The starting design is an antibody Fv modelled against dihydroneopterin aldolase from Halobacteriales. Its heavy chain (HC) lies mainly across the target's strands, and its light chain (LC) rests against the neighbouring helices.

Target: MEPTTRDAACFEAGIKFGALYHQFAGTPVSPESADSLERAIEESIENQPSCESVEVDILTDKLEDEIEHGYTELTGRYMEVEIVIDHEGTEVVTKMEMEDGYPLMKIESVRKE

Starting design: VH: QVQLQESGPGLVKPSETLSLTCTVSGFSVFVFIYHWVRQAPGKGLEWLGVIDRDEDTLYNTPFTSRLTISVDTSKNQFSLKLSSVTAADTAVYYCARRRLRKGFHWGQGTLVTVSS VL: EIVLTQSPDFQSVTPKEKVTITCRASQSVGNLLHWYQQKPDQSPKLLIKHASQLLSGIPSRFSGSGSGTDFTLTINSLEAEDAATYYCQQVYTSAHTFGQGTKLEIK

The predicted pose of the binder on its target:
């Protein structure tokens, strides 16, 4: 069975999340640097093919529980992410947020246009 | 960059339906979650309702019988209809968008006056 | 439904003084509360997200604190340009509702 455009679009969404996480996990972050880091992540991933937009929200109250020496390392536990993919007319909205103690990536919607 | 532009008649007669559109430029209308907020002259911000990507709506309780928020994908717009208006519905109406819970990005607002 | 109650409704203030505005939620919203500034004939401008996180480009004289039900916006040395109306907004529920507003005027 040949993969559909919908299958390919959802796969692209997974690739973009993977790229985001591997490129930015472990980055030093503090409450003071959170805004600029959010913009850097968003702009970096938005430059990739099929990526329509990215929004990142670094949860600074969660950072403060883990800070040593004025910073900690960014992980999925400290952020929410939304990525929109437009692949060959199929739009995929995906989101990462904490569910049951785990930063879970999910597809929120898929629409063909 | 994403811009929101409200449009519609500035004057509506009592008992008629107030109808506004918000045109989204820069992205497909389905990318964001959309809210309507209004502000009567000299008064505070009043949240009216929201429409999500699945076109599911939630309205502020006083408005549930009169308010409709909808999306027109062919025009890349979302809209507000408020029926049976009175002078109390005179306000600046704002459309706004968000994705995560980081605050609204607002349109410029449009004044609608309800008067005979 | 979550009701946000701001205090005071109005305050006339002298430049260089410290100003404190409070917002009380009828039930806990965690830190999911924002502060906006609105000047006449303008759309609201986001100052602080998540109770205490100051947005880029906002003067450091603004700060926010609190969690749960009790929140505070502080302006440590008031400037004339800070005369505006200030609103808290909860984003804990899908109904992103606002407090009634606090108007600051210069004496």
């Amino acid at each position: 069975m040949e993969p559909t455009t919908r299958d390919a679009a959802c796969f692209e969404a997974g690739i973009k999340f993977g790229a985001l996480y591997h490129q930015f996990a472990g980055t030093p972050v503090s409450p003071e640097s959170a805004d600029s880091l959010e913009r850097a992540i968003e702009e970096s991933i938005e430059n990739q093919p099929s990526c329509e937009s990215v929004e990142v929200d670094i949860l600074t109250d969660k950072l403060e529980d883990e800070i040593e020496h004025g910073y900690t390392e960014l992980t999925g536990r400290y952020m929410e992410v939304e990525i929109v993919i437009d692949h060959e007319g199929t739009e995929v909205v995906t989101k990462m947020e904490m569910e049951d103690g785990y930063p879970l990536m999910k597809i929120e919607s898929v629409r063909k246009e | 960059q994403v811009q929101l532009q409200e449009s519609g008649p500035g004057l509506v007669k009592p008992s008629e339906t107030l109808s506004l559109t918000c045109t989204v430029s820069g992205f497909s209308v389905f990318v964001f979650i959309y809210h309507w907020v209004r502000q009567a002259p000299g008064k505070g911000l009043e949240w009216l309702g929201v429409i999500d990507r699945d076109e599911d709506t939630l309205y502020n309780t006083p408005f549930t019988s009169r308010l409709t928020i909808s999306v027109d994908t062919s025009k890349n717009q979302f809209s507000l209809k408020l029926s049976s208006v009175t002078a109390a519905d005179t306000a600046v109406y704002y459309c706004a968008r968000r994705r995560l819970r980081k605050g609204f990005h607002w349109g410029q607002g449009t004044l609608v006056t309800v008067s005979s | 439904e979550i009701v946000l109650t701001q205090s005071p409704d109005f305050q006339s203030v002298t430049p260089k003084e410290k100003v404190t505005i409070t917002c009380r939620a009828s039930q806990s919203v965690g830190n999911l509360l924002h502060w906006y500034q609105q000047k006449p004939d303008q759309s609201p401008k986001l100052l602080i997200k998540h109770a205490s996180q100051l947005l880029s480009g906002i003067p450091s004289r603004f700060s926010g604190s609190g969690s749960g039900t009790d929140f505070t916006l502080t302006i440590n040395s008031l400037e004339a340009e800070d005369a505006a109306t200030y609103y808290c907004q909860q984003v804990y529920t899908s109904a992103h509702t606002f407090g009634q507003g606090t108007k600051l005027e210069i004496k």

All structures and binding effects here are computed, not measured. Numbering runs sequentially along each chain rather than by an antibody scheme, and residues without an HC or LC label belong to the target.

The site is strongly acidic. CDR-H3 sits at its centre, placing HC Arg99, HC Leu100 and HC Lys102 along the strand around Glu55. CDR-H1 and CDR-H2 reach toward Arg111, while the light chain meets Asp35, Asp57 and Asp61. Each mutant is compared with the parent, the best design up to that point.

HC Arg99 forms a salt bridge with Glu82, lies against Glu55, and hydrogen-bonds to Ser53 and the Val54 backbone. LC His50, in CDR-L2, hydrogen-bonds to Asp57. Would you expect HC Arg99Gly + LC His50Pro to destabilise the complex?

Result: Yes, the complex is likely much less stable. No reliable binding pose emerges. Glycine removes a side chain and proline constrains the backbone, so either could be responsible.

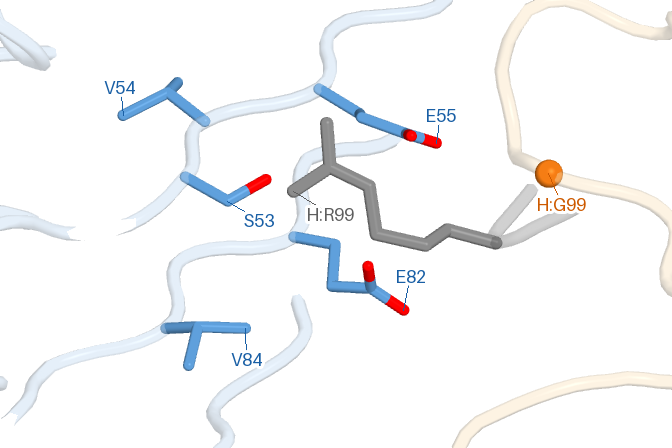
HC Arg99Gly near Ser53, Glu55 and Glu82, with the old side chain in gray, the new residue in orange and target residues in blue. These views use one predicted model apiece and draw its polar contacts as dashes; a bond that most other predictions lack is treated as absent in the text.

How should HC Arg99Asn, which changes only the arginine contacting Glu55 and Glu82, rank against the parent?

Result: Far below it in predicted binding, with the pose left uncertain. Asparagine can hydrogen-bond, but is probably too short to stand in for arginine.

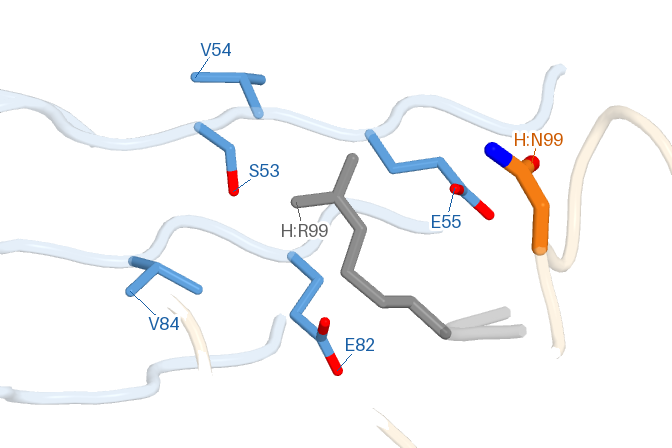
HC Arg99Asn laid onto the parent's pose, beside Ser53, Glu55 and Glu82.

If we make HC Arg99Thr, putting a small branched residue at the same spot beside Glu55 and Glu82, do we lose affinity?

Result: Yes, predicted affinity falls sharply. Again the binder cannot be placed with confidence, suggesting that a small polar side chain is not enough here.

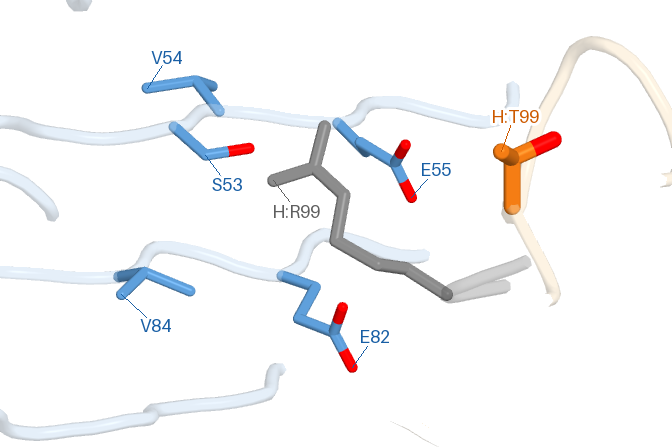
HC Arg99Thr with Ser53, Glu55 and Glu82.

HC Lys102 forms salt bridges with Glu38 and Glu42, lies along Glu55 to Asp57, and hydrogen-bonds to the Val56 backbone. What is the impact of HC Lys102Asp on binding strength?

Result: Computed binding strength decreases greatly. There is no dependable pose to inspect, but reversing the charge probably turns attraction to the glutamates into repulsion.

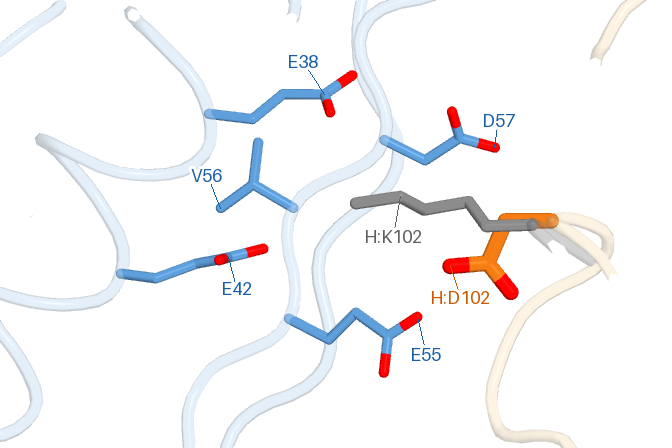
HC Lys102Asp among Glu38, Glu42, Val56 and Asp57.

LC Asn31, in CDR-L1, hydrogen-bonds to Asp61, and the parent still has HC Arg99 against Glu55 and Glu82. Does HC Arg99Ile + LC Asn31Phe improve recognition of the target?

Result: No, predicted recognition is about the same, and the parent stays. HC Ile99 rests on Glu55, and LC Phe31 touches Asp61 without the hydrogen bond. Glu55 gains a salt bridge from HC Arg97 but loses its bond to the HC Leu100 backbone. Isoleucine's bulk and the new bridge may make up for the arginine, although the phenylalanine could also be offsetting a loss.

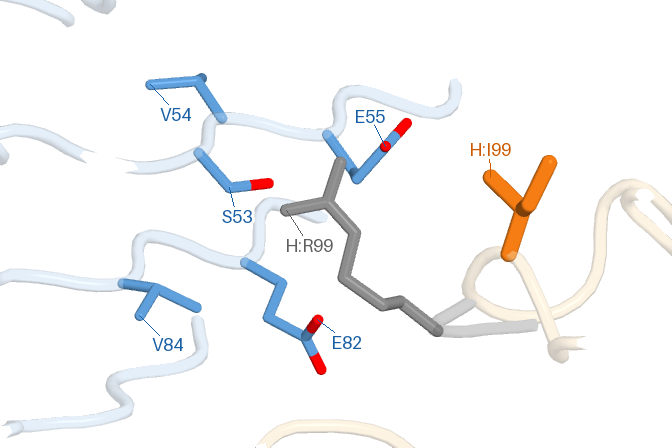
HC Arg99Ile beside Glu55, Glu82 and Val84.

HC Arg99Lys keeps a long, positive side chain where arginine meets Ser53, Glu55 and Glu82. Where should this mutant rank?

Result: Roughly level with the parent in predicted binding, so it is not carried forward. Lysine keeps only the packing against Glu55, and HC Arg97 again pairs with that glutamate. Taken with isoleucine, this suggests that covering Glu55 matters more at this position than bridging to Glu82.

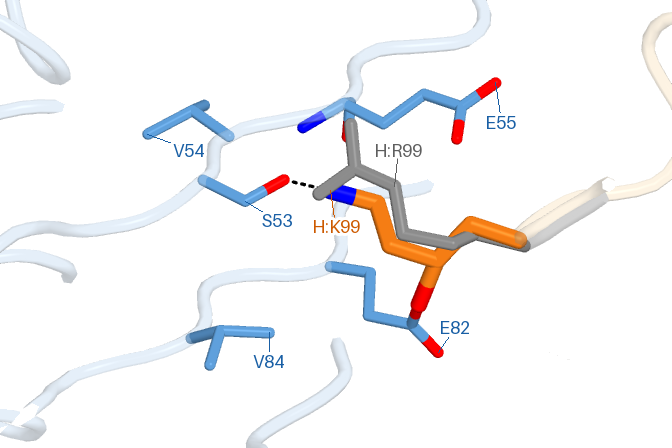
HC Arg99Lys near Ser53, Glu55 and Glu82.

HC Phe30, in CDR-H1, leans on Arg111, while LC Asn31 hydrogen-bonds to Asp61. Would you expect HC Phe30Trp + LC Asn31Tyr to destabilise the complex?

Result: No, the complex is likely stabilised, and this mutant becomes the parent. HC Trp30 stays on Arg111, LC Tyr31 lies against Asp61 without the hydrogen bond, and LC Ser56 gains a hydrogen bond to Asp35. The larger rings may bury more surface, and tryptophan generally stacks well with arginine, but neither mutation can be credited alone.

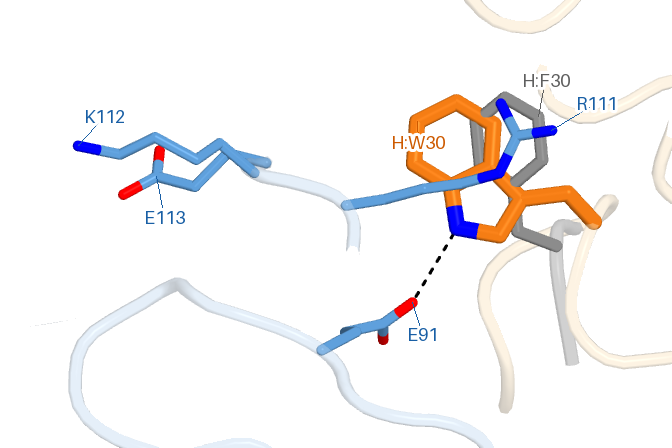
HC Phe30Trp with Glu91, Arg111 and Glu113.

LC Ala95, in CDR-L3, has no lasting contact with the target. If we make LC Ala95Ser, do we lose affinity?

Result: No, predicted affinity is essentially kept, and the parent is unchanged. Serine makes no persistent contact either, so its hydroxyl presumably has nothing to add.

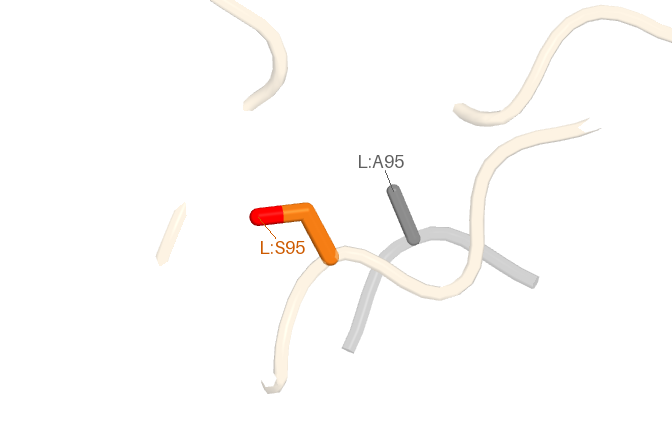
LC Ala95Ser, with no target residue near enough to draw.

HC Leu100 nestles against the strand segments Glu55 to Asp57 and Glu80 to Glu82. What does HC Leu100Trp do to binding strength?

Result: Modelled binding strength drops steeply. No trustworthy pose is found. Leucine appears to fit closely against these strands, and a rigid indole ring is probably too large for the space.

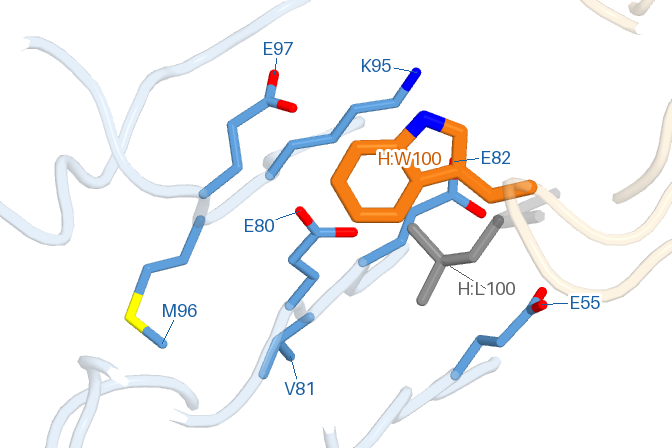
HC Leu100Trp near Glu55, Glu80, Val81 and Glu82.

LC Ser52, in CDR-L2, only grazes Thr60. Does LC Ser52Asn improve recognition?

Result: Yes, predicted recognition improves greatly, making this the new parent. LC Asn52 hydrogen-bonds to Thr60 and Glu64 and sits against Pro31. Nearby, LC Tyr31 now also touches Thr60 and Glu64, while LC Lys49 gains packing against Asp35 and loses its salt bridge to Asp57. The longer amide side chain seems to span a gap that serine cannot.

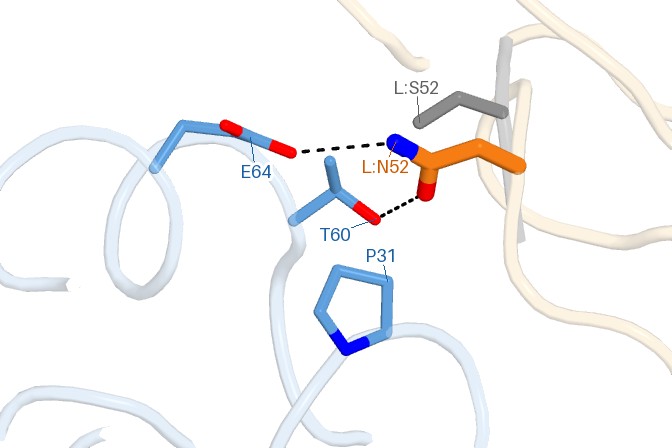
LC Ser52Asn with Pro31, Thr60 and Glu64.

HC Arg53, in CDR-H2, forms a salt bridge with Glu82 and bonds through its backbone to Arg111. Would you expect HC Arg53Gln to destabilise the complex?

Result: Yes, it is likely destabilised severely. The pose becomes unreliable. Glutamine is shorter and neutral, so losing the charge pairing with Glu82 is a plausible cause.

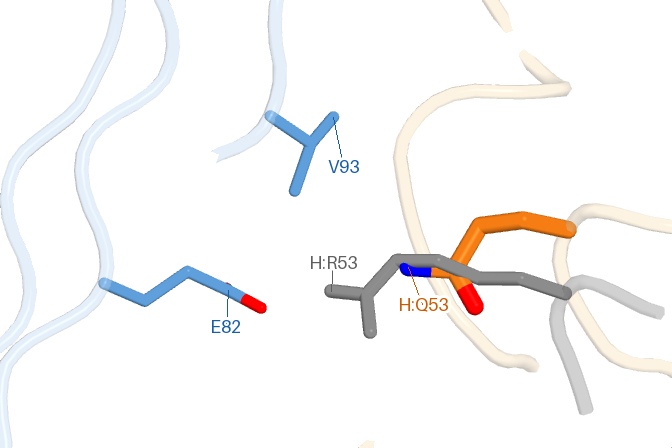
HC Arg53Gln beside Glu82 and Val93.

LC Asn52 touches Pro31 and hydrogen-bonds to Thr60 and Glu64. How should LC Asn52Asp rank against the parent?

Result: Below it in predicted binding, so asparagine stays. Aspartate brings a negative charge close to Glu64, and a salt bridge between LC Lys49 and Asp35 is lost. Since the shape hardly changes, the position probably needs a hydrogen-bond donor that does not repel the glutamate.

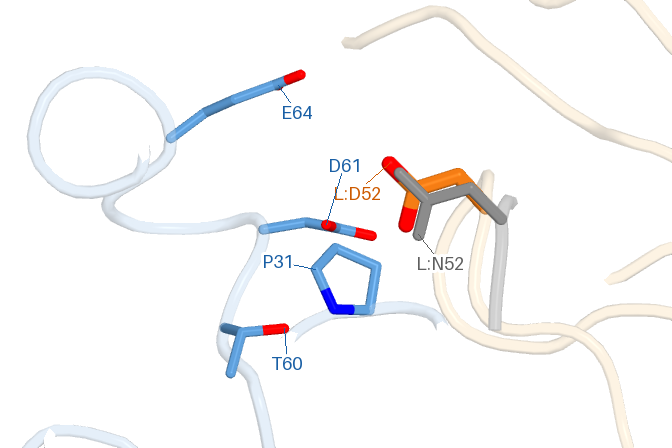
LC Asn52Asp among Pro31, Thr60, Asp61 and Glu64.

In the parent, HC Arg97 at the base of CDR-H3 holds no consistent contact with the target. If we make HC Arg97Lys, do we lose affinity?

Result: No, we gain predicted affinity, and the mutant becomes the parent. HC Lys97 forms a salt bridge with Glu55. The HC Arg101 backbone bonds to Asp57, HC Trp30 reaches Ser109 and HC Arg53 touches Val93, while HC Arg99 gives up its bonds to Ser53 and Val54 and its packing against Glu82. The slimmer lysine may pair with Glu55 more readily and let the loop settle differently.

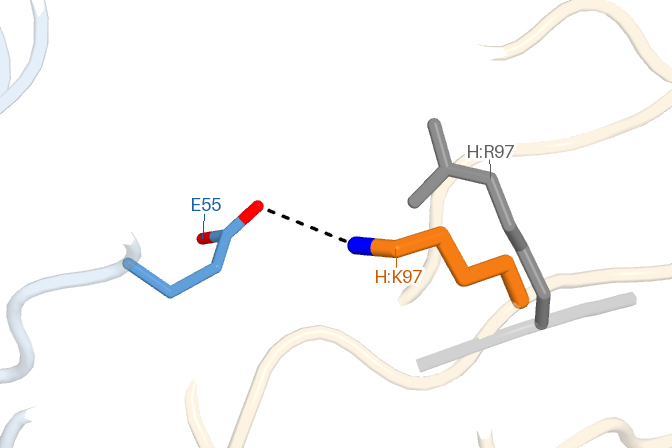
HC Arg97Lys next to Glu55.

HC Arg99 now lies against Glu55 and forms salt bridges with it and with Glu42. What is the impact of HC Arg99Ser on binding strength?

Result: Expected binding strength decreases by a wide margin. Serine scarcely reaches Glu55. HC Leu100 loses Glu80 and Val81, and the HC Arg101 backbone lets go of Asp57, although LC Gln53 picks up Thr60. As with the other small replacements, the side chain probably cannot cover Glu55, and here its neighbours appear to loosen too.

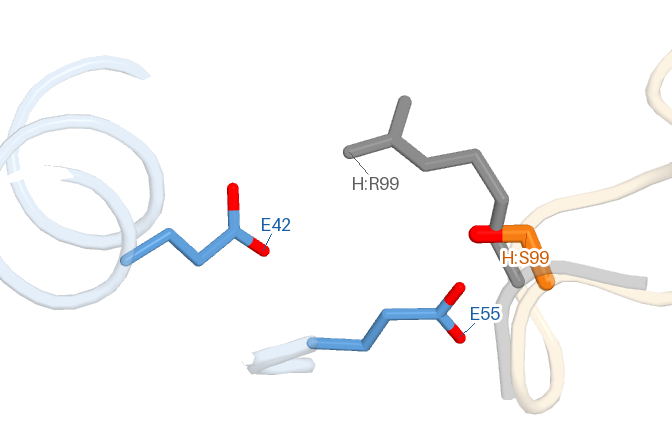
HC Arg99Ser with Glu42 and Glu55.

LC Leu54, in CDR-L2, makes only glancing contact with Pro31, Glu32 and Asp35. Does LC Leu54Gly improve recognition?

Result: No, computed recognition is about the same, and the parent is retained. Glycine still brushes Pro31 and Asp35, suggesting that the leucine side chain contributes little. LC Ser56 loses hydrogen bonds to Asp35 and Ser36, and the contacts do not explain why this carries no clear cost.

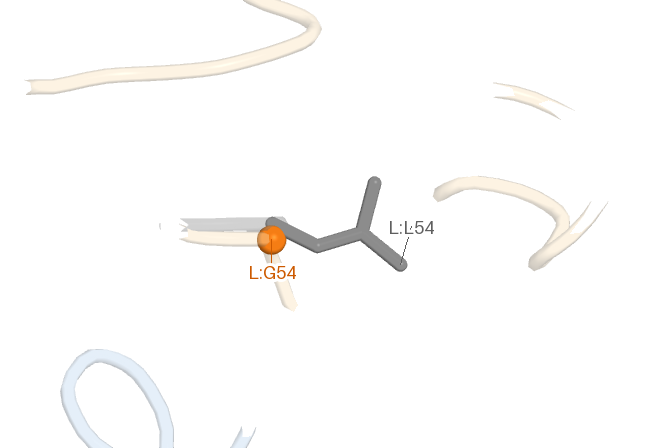
LC Leu54Gly, with no target residue within drawing distance.

The best design overall carries HC Phe30Trp + HC Arg97Lys + LC Asn31Tyr + LC Ser52Asn. It is predicted to bind far better than the starting design, with a confidently modelled interface.

Final design: VH: QVQLQESGPGLVKPSETLSLTCTVSGFSVWVFIYHWVRQAPGKGLEWLGVIDRDEDTLYNTPFTSRLTISVDTSKNQFSLKLSSVTAADTAVYYCAKRRLRKGFHWGQGTLVTVSS VL: EIVLTQSPDFQSVTPKEKVTITCRASQSVGYLLHWYQQKPDQSPKLLIKHANQLLSGIPSRFSGSGSGTDFTLTINSLEAEDAATYYCQQVYTSAHTFGQGTKLEIK

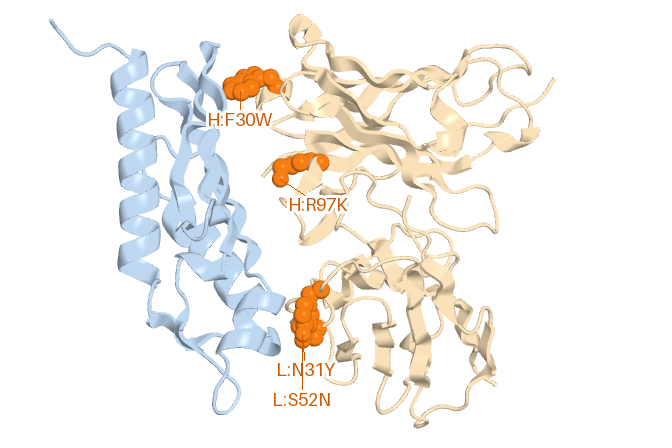
The whole final complex, with the target in pale blue, the binder in pale orange and side chains that differ from the start as orange spheres.

Against this target, the predictions favor positive side chains facing the acidic centre: HC Lys102 at Glu38 and Glu42, HC Arg53 at Glu82, and lysine rather than arginine at HC position 97 for Glu55. HC position 99 appears to need enough side chain to cover Glu55. Arginine serves, and in the starting background so does lysine, or isoleucine alongside LC Phe31. HC position 100 suits the moderate bulk of leucine.

Around that centre, the predictions favor a neutral amide at LC position 52, bonding to Thr60 and Glu64, and the aromatic pair HC Trp30 and LC Tyr31, assessed only together. LC Ala95Ser and LC Leu54Gly make little computed difference. The predictions argue against small residues at HC position 99, tryptophan at HC position 100, neutralising HC Arg53, and acidic side chains facing the target's glutamates at HC position 102 or LC position 52.